The target was a bacterial DUF3173 domain-containing protein, possibly just one domain of it. The site was a mostly helical surface with adjoining loops, mixing charged side chains with hydrophobic ones.

Target sequence: MITVTKKDLIALGYGTSFAADIIREAKKLMISKGHTYYQSRKLDRVPREAVEELLGIRFQDGQAECTSCTPM

The binder was an antibody Fv, with this starting sequence: VH: QVQLQQSGPELVKPGASVKISCKASGYTFTSYNMNWVKQRPGQGLEWIGRIDPDDGYTNYSEKFKGKATLTADKSSSTAYMHLSSLTSVDSAVYFCARDDQPYGLTSTFGYWGQGTSVTVSS VL: DILLTQSPAILSVSPGERVSLSCRASQSVNNIFHWYQQRTNGSPRPLIKYATTLESGIPSRFSGSGSGTDFTLNINSVESEDIADYFCQQRYGGPSTFGAGTKLELK

Here is the predicted structure of the unmutated complex.
Amino acid sequence: MITVTKKDLIALGYGTSFAADIIREAKKLMISKGHTYYQSRKLDRVPREAVEELLGIRFQDGQAECTSCTPM
Amino acid sequence: QVQLQQSGPELVKPGASVKISCKASGYTFTSYNMNWVKQRPGQGLEWIGRIDPDDGYTNYSEKFKGKATLTADKSSSTAYMHLSSLTSVDSAVYFCARDDQPYGLTSTFGYWGQGTSVTVSS
Amino acid sequence: DILLTQSPAILSVSPGERVSLSCRASQSVNNIFHWYQQRTNGSPRPLIKYATTLESGIPSRFSGSGSGTDFTLNINSVESEDIADYFCQQRYGGPSTFGAGTKLELK
């Protein structure tokens, strides 16, 4: 499973505050699916699939730190 | 049925403060973010900020930092916006608007209150 | 902040006409872009989500197109109930922003 951090989102061009919001909301999404591991405030990353679902985009294969993502 | 019922019109003097309420019903209040939006007469819409009612986390548009303060009361399912140090540019209709989805950072604002008119007059 | 520029500011049409409303973003917002309708004395309501997806209950005469920076709302045969203000919104980056609106009116 490939994960996404705040730094990855900033590298993709998201603002710092919005990148933080994306990570926060992706954790909430994972908790809603029964993955209580994501309740940890120290956890700094979320599954790529959670971010993709949240934003309605697909990261390109081989771009775990994606510098350019195309919406679906 | 999802409803957002806002408090009534406010007529206030410059320098005063107001607190607008937005009472939610028909859904689980703590599961959806609540947004606030400003509309001046004949003008477009401006996003003020957002609150997560579950833990009180807020995010504000830079323009409204220091002007607006968002709070939520879980026990009454009511979101509040406090506007301080009012001047004529603050005269507007203010809406609360709920995200369409529980994890709706990118979704539409699916449900809107009826709006609260604030008029600042000397 | 991402600026959304709507044009024209006012659009006067006859019933049955096809109209196109434009919204341009100052930088790419991908498809994280929505259209709202607001009738006189009403609250905004979602019309089109994610640039192209029609909201439930919205008539099929409405459609949306575009991605990135240039977006269009089409009404293929305007009806009197379509007289309203139309706003675009982005939620892609930074604070969410709206366009200033296009007022659609009948001749």
């Amino acid at each position: 499973m490939i994960t996404v951090t705040k730094k990855d989102l900033i590298a993709l061009g998201y603002g710092t505050s919005f990148a933080a919001d994306i990570i926060r909301e992706a954790k909430k999404l994972m908790i809603s699916k029964g993955h209580t591991y994501y309740q940890s405030r120290k956890l700094d990353r979320v599954p790529r699939e959670a971010v993709e679902e949240l934003l309605g985009i697909r990261f390109q294969d081989g771009q775990a730190e994606c510098t350019s993502c195309t919406p679906m | 049925q999802v409803q957002l019922q806002q408090s009534g019109p406010e007529l206030v003097k410059p320098g005063a403060s107001v607190k607008i309420s937005c009472k939610a019903s028909g859904y689980t209040f703590t599961s959806y973010n609540m947004n606030w939006v400003k509309q001046r007469p004949g003008q477009g819409l401006e996003w003020i900020g957002r609150i997560d009612p579950d833990d009180g986390y807020t995010n504000y548009s830079e323009k409204f930092k220091g002007k607006a303060t968002l709070t939520a009361d879980k026990s009454s399912s009511t979101a509040y916006m406090h506007l301080s140090s009012l001047t004529s540019v603050d005269s507007a209709v203010y809406f609360c608007a709920r995200d369409d989805q529980p994890y709706g950072l990118t979704s539409t604002f699916g449900y809107w209150g009826q709006g609260t008119s604030v008029t600042v007059s000397s | 902040d991402i600026l959304l520029t709507q044009s024209p500011a006012i659009l006067s049409v006859s019933p049955g006409e096809r109209v196109s409303l434009s919204c341009r973003a100052s930088q790419s917002v991908n498809n994280i872009f929505h259209w709202y309708q607001q009738r006189t004395n009403g609250s905004p309501r979602p019309l089109i989500k994610y640039a192209t997806t029609l909201e439930s209950g919205i008539p099929s005469r409405f459609s949306g197109s575009g991605s990135g920076t240039d977006f269009t709302l089409n009404i293929n045969s305007v009806e009197s109930e379509d007289i309203a203000d139309y706003f675009c919104q982005q939620r892609y980056g930074g604070p969410s922003t709206f366009g200033a609106g296009t007022k659609l009116e009948l001749k």

All structures and binding effects here came from computer modelling, and none were measured. Numbering runs sequentially along each chain, with no antibody scheme. Binder residues are labelled heavy-chain or light-chain, and unlabelled residues belong to the target.

At the start, heavy-chain R50 formed a salt bridge with D21, while heavy-chain D52 and D55 paired with the basic patch at R24 and K28. In CDR-H3, heavy-chain Y103 lay against K28, L29 and S32, and heavy-chain L105 against F18, D21, I22 and E25. This design was the first lead.

## Variant 1: light-chain 92

Mutating light-chain Y to A at position 92 was predicted to weaken binding. The CDR-L3 tyrosine had rested against Y14, and with alanine the complex could not be modelled reliably. Losing that aromatic contact may have contributed. The starting design remained the current lead.

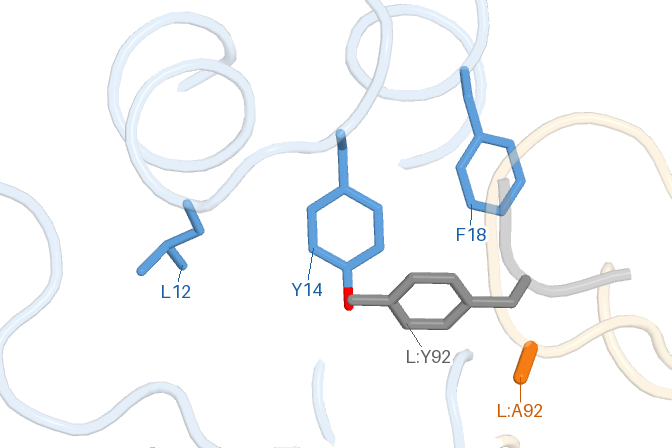
Light-chain Y to A at position 92 near target L12, Y14 and F18, with the old side chain gray, the new one orange and target residues blue. In every panel, a dashed line is a polar contact in that particular model; the text goes by what most predictions agree on, which may be fewer bonds.

## Variant 2: light-chain 95

Light-chain P to S at position 95 gave a far better predicted binder. Neither residue made steady contact with the target, but the binding pose shifted. Heavy-chain D55 gained a salt bridge with K28, and heavy-chain L105 a backbone-to-backbone hydrogen bond with L54. Heavy-chain D52 lost its salt bridge with R24, and light-chain Y92 left Y14.

Proline restricts the backbone, so replacing it may have let CDR-L3 relax and the Fv settle differently. This variant became the current lead.

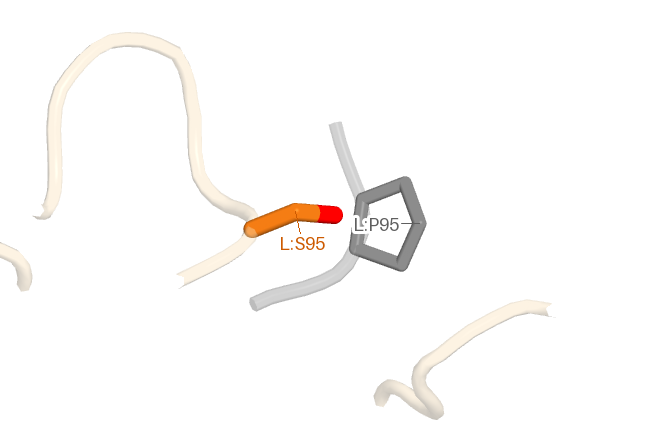
Light-chain P to S at position 95, with no target residue close enough to draw.

## Variant 3: light-chain 92

On the new background, light-chain Y to A at position 92 decreased predicted affinity. The tyrosine had no consistent target contact here, and alanine only grazed F18. Heavy-chain D52 regained R24 and light-chain N31 met P71, but the backbone bond from heavy-chain L105 to L54 disappeared. Since alanine fared worse whether or not the ring had touched Y14, the tyrosine may also have supported the surrounding loops. It was retained.

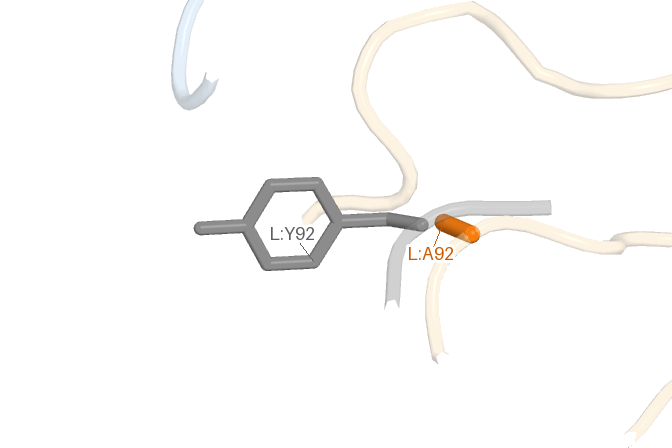
Light-chain Y to A at position 92, with no target residue within drawing range.

## Variant 4: heavy-chain 33 and 57

Heavy-chain N to S at position 33, together with Y to F at position 57, was expected to make a weaker binder. In CDR-H1, the asparagine had brushed E25, while serine had no stable contact. In CDR-H2, the tyrosine had leaned on R24, and phenylalanine touched D21 as well.

The pose moved, bringing heavy-chain R50 into a salt bridge with E25 but also near the like-charged R24. The salt bridge from heavy-chain D55 to K28 was lost, as were hydrogen bonds from heavy-chain N59 to D21 and heavy-chain T106 to the L55 backbone. Trimming polar groups may have unsettled this network, though either mutation could have been responsible. Neither was kept.

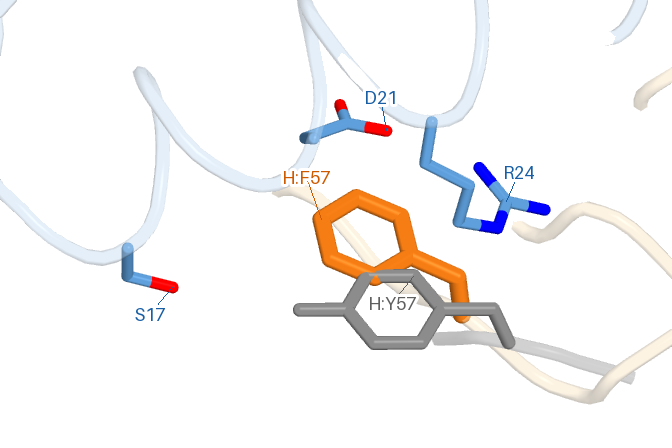
Heavy-chain Y to F at position 57 beside target S17, D21 and R24.

## Variant 5: heavy-chain 50 and 104

Predicted affinity fell sharply with heavy-chain R to Y at position 50 and G to K at position 104. Tyrosine gave up the arginine's salt bridge with D21 for marginal contact with D21 and E25. The CDR-H3 glycine had just reached L54, and lysine only skimmed E53, L54 and G56. Losing a charge pair and stiffening the loop were both plausible costs, and the current lead stood.

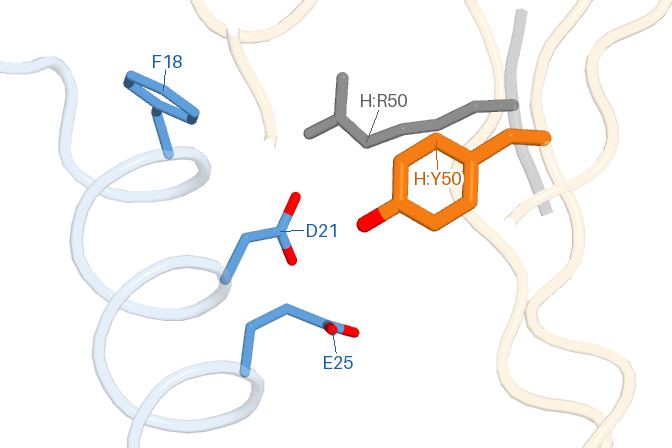
Heavy-chain R to Y at position 50 near target F18, D21 and E25.

## Variant 6: heavy-chain 52 and 103

Heavy-chain D to L at position 52 plus Y to F at position 103 was predicted to be harmless, leaving binding about the same. The aspartate had paired with K28 but sat near the like-charged E25. Leucine dropped both interactions and simply packed against K28, perhaps an even trade. Phenylalanine kept the tyrosine's contacts with K28, L29 and S32 and added E25, suggesting that the ring mattered more than its hydroxyl.

Elsewhere, heavy-chain N33 gained a hydrogen bond to E25, while heavy-chain L105 lost its backbone bond. The pair was not carried forward.

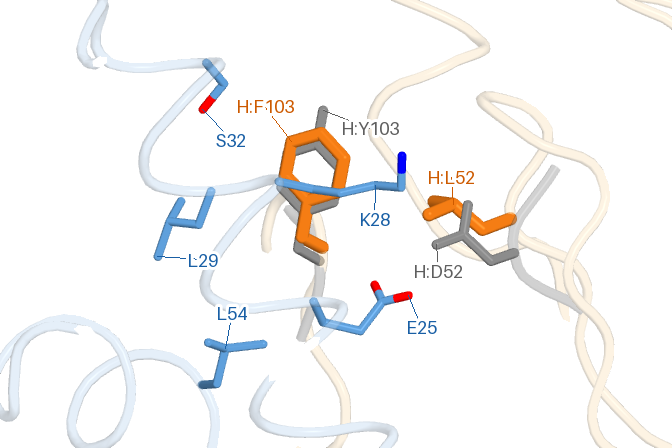
Heavy-chain Y to F at position 103 and D to L at position 52, with target E25, K28, L29, S32 and L54.

## Variant 7: heavy-chain 104 and light-chain 31

Heavy-chain G to Y at position 104 with light-chain N to F at position 31 produced a much poorer predicted binder. The glycine had sat at the edge of L54, and the CDR-L1 asparagine against C69. No dependable pose emerged with the two rings, so their contacts were unknown. Both variants that enlarged heavy-chain G104 did badly, hinting at a need for a small or flexible residue, but each had a second mutation. The current lead was unchanged.

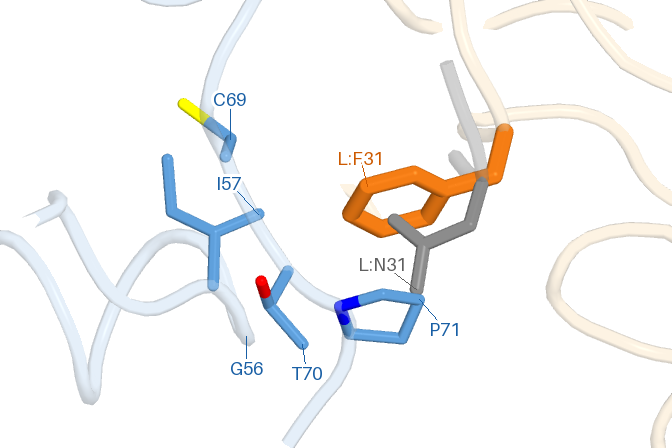
Light-chain N to F at position 31 near target G56, I57, C69, T70 and P71.

## Variant 8: light-chain 94

Light-chain G to I at position 94 was predicted to be very harmful. The glycine had made slight contact with F18, and the isoleucine variant had no trustworthy pose to explain the drop. Possibly CDR-L3, in this background, could not accommodate the branched side chain. The mutation was set aside.

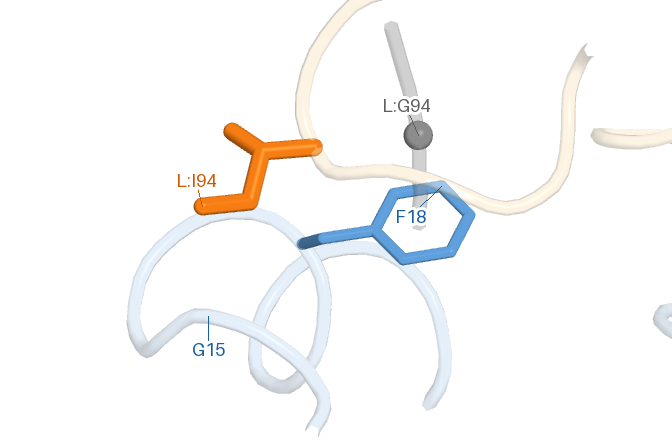
Light-chain G to I at position 94 near target G15 and F18.

## Variant 9: heavy-chain 101 and light-chain 30

Combining heavy-chain Q to L at position 101 with light-chain N to G at position 30 greatly increased predicted affinity. The glutamine had no lasting target contact, whereas leucine lightly touched E53, L54, L55 and G56. In CDR-L1, glycine gave up the asparagine's faint contact with C66.

Around E25, heavy-chain N33 gained a hydrogen bond and heavy-chain D52 and Y103 moved into contact, although that aspartate lost its salt bridge with K28. A nonpolar side chain may have suited the target's leucine-rich edge, but the pair's effects could not be separated. Both mutations entered the current lead.

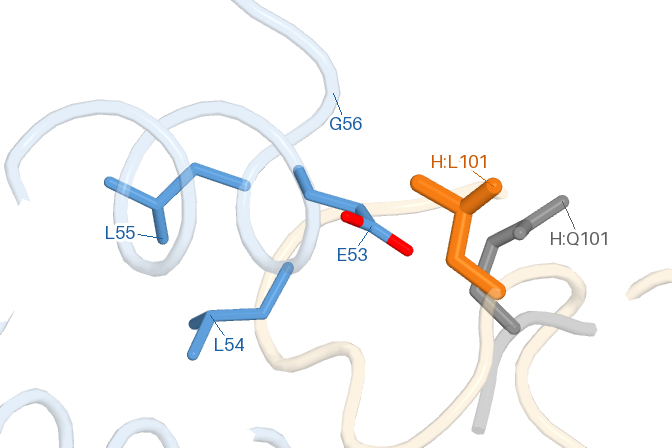
Heavy-chain Q to L at position 101 alongside target E53, L54, L55 and G56.

## Variant 10: heavy-chain 101 and light-chain 93

Heavy-chain L to K at position 101 and light-chain G to S at position 93 were together predicted to weaken binding greatly. Lysine lost the leucine's light contacts from E53 to G56, while serine grazed F18 just as glycine had. The pose shifted, and heavy-chain D52 recovered its K28 salt bridge, but packing against E25 and K28 thinned. Like glutamine, lysine may have been too polar for this spot, though the serine could also have been costly. Both were dropped.

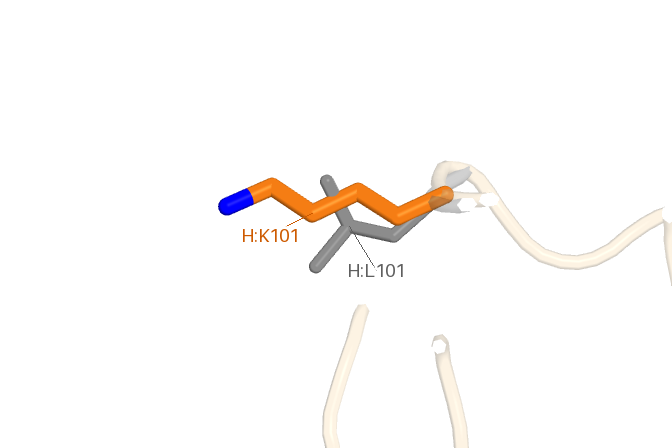
Heavy-chain L to K at position 101, with the old binder laid onto the new pose and no target residue near enough to draw.

## Variant 11: light-chain 93

With light-chain G to I at position 93, the design was expected to be a weaker binder. Isoleucine made no more of F18 than glycine's glancing contact, and heavy-chain D52 regained its K28 salt bridge. These contacts did not explain the decline, which may have reflected lost backbone freedom. Glycine stayed.

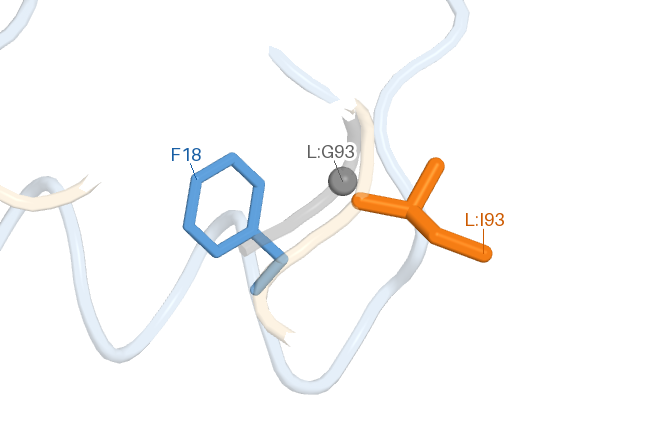
Light-chain G to I at position 93 next to target F18.

## Variant 12: light-chain 94

Predicted affinity decreased steeply with light-chain G to S at position 94. Where glycine had only brushed F18, serine hydrogen-bonded to D21 and the backbone of S17 and F18. Light-chain Y92 returned to Y14, heavy-chain T106 bonded to the L54 backbone, and heavy-chain D52 paired with K28.

However, heavy-chain D54 lost its K28 salt bridge, and heavy-chain N33 and D52 lost their hydrogen bond and packing, respectively, at E25. The new bonds may not have repaid those losses or the cost of stripping water from polar groups. The current lead stood.

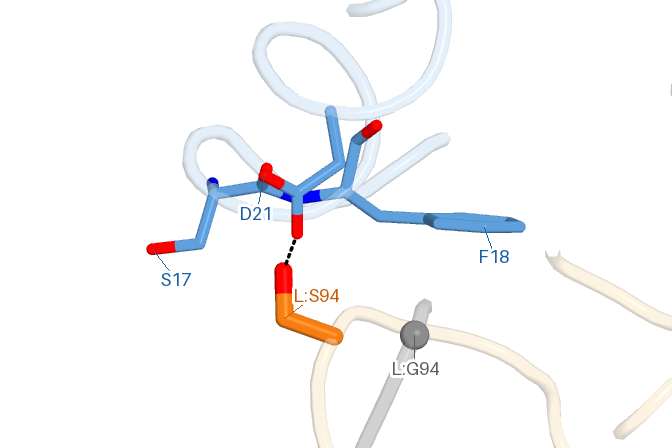
Light-chain G to S at position 94 by target S17, F18 and D21, with the old binder laid onto the new pose.

## Variant 13: heavy-chain 105 and light-chain 93

Heavy-chain L to T at position 105, paired with light-chain G to S at position 93, made a far poorer predicted binder. The leucine had nestled among F18, D21, I22, E25 and L54, with a backbone bond to L54, and the glycine had grazed F18. The variant could not be placed with confidence. Shorter, polar threonine would probably fill that partly hydrophobic space poorly, but every variant replacing light-chain G93 also fared worse. Neither mutation was retained.

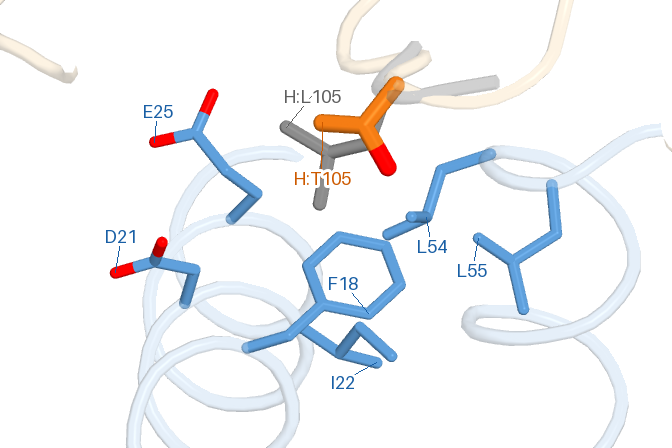
Heavy-chain L to T at position 105 among target F18, D21, I22, E25, L54 and L55, with the variant laid onto the earlier design's pose.

## Variant 14: heavy-chain 50 and 102

Heavy-chain R to I at position 50 with P to F at position 102 was predicted to be severely harmful. The arginine had paired with D21 and the proline had lightly touched L29 and L54, but the variant had no reliable pose. As in variant 5, removing the positive charge accompanied a large drop, though here a reshaped CDR-H3 could equally have been the cause. The current lead was kept.

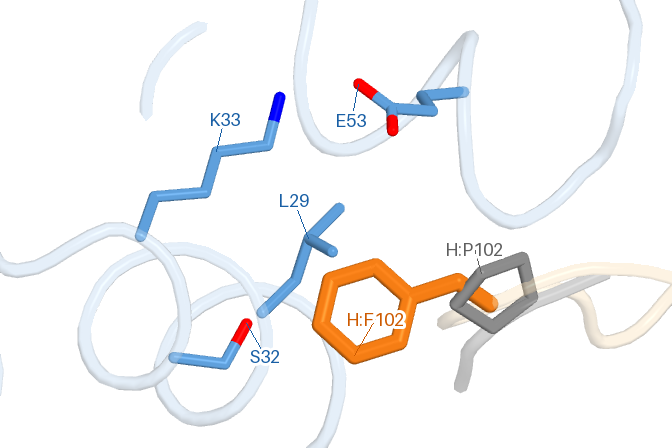
Heavy-chain P to F at position 102 near target L29, S32, K33 and E53, with the variant laid onto the earlier design's pose.

## Variant 15: light-chain 32 and 94

Light-chain I to Y at position 32 together with G to I at position 94 was predicted to strengthen binding. The CDR-L1 isoleucine had scarcely reached I57, whereas tyrosine packed against both I57 and Y14 and hydrogen-bonded to Y14. In CDR-L3, isoleucine replaced glycine's slight F18 contact with packing on S17, F18 and D21. Light-chain Y92 also settled on Y14 and heavy-chain Y57 on D21, while heavy-chain L105 lost its backbone bond.

The same isoleucine had done badly in variant 8, so its effect apparently depended on context, either the new tyrosine or the mutations from variant 9. Both mutations were carried forward.

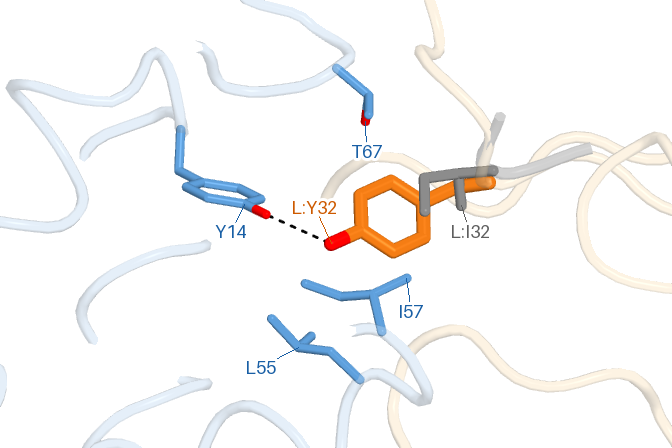
Light-chain I to Y at position 32 with target Y14, L55, I57 and T67.

## The resulting design

Variant 15 was the best overall, a far better predicted binder than the start, with a confidently modelled interface. It carried heavy-chain Q to L at position 101 and four light-chain mutations: N to G at position 30, I to Y at position 32, G to I at position 94 and P to S at position 95.

Final sequence: VH: QVQLQQSGPELVKPGASVKISCKASGYTFTSYNMNWVKQRPGQGLEWIGRIDPDDGYTNYSEKFKGKATLTADKSSSTAYMHLSSLTSVDSAVYFCARDDLPYGLTSTFGYWGQGTSVTVSS VL: DILLTQSPAILSVSPGERVSLSCRASQSVGNYFHWYQQRTNGSPRPLIKYATTLESGIPSRFSGSGSGTDFTLNINSVESEDIADYFCQQRYGISSTFGAGTKLELK

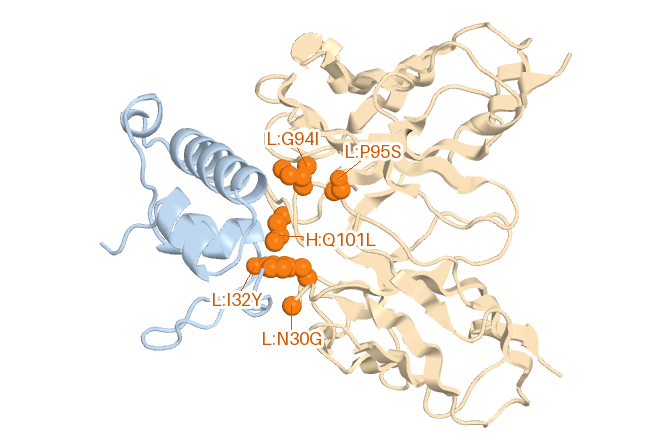
The whole final complex, with the target pale blue, the binder pale orange and side chains that differ from the start as orange spheres.

## What this target wants

The predictions favored a hydrophobic CDR-H3 against the helices: leucine at heavy-chain 105 among F18, I22 and L54, an aromatic ring at heavy-chain 103 over K28 and L29, and probably leucine at heavy-chain 101. Polar partners surrounded it, with heavy-chain D54 and D55 meeting the basic R24/K28 patch, heavy-chain N33 bonding to E25, heavy-chain Y57 to D21, and heavy-chain T106 to the L55 backbone.

On the loops, the models favored tyrosines that could both pack and hydrogen-bond, with light-chain Y32 and Y92 around Y14 and light-chain Y50 along L55 to I57. They preferred serine to proline at light-chain 95, and accepted isoleucine at light-chain 94 only in the final combination.

The predictions argued against alanine at light-chain 92, serine at light-chain 94 and replacing light-chain G93. Replacing heavy-chain R50, P102, G104 or L105 also looked risky, although those mutations were only tried in pairs.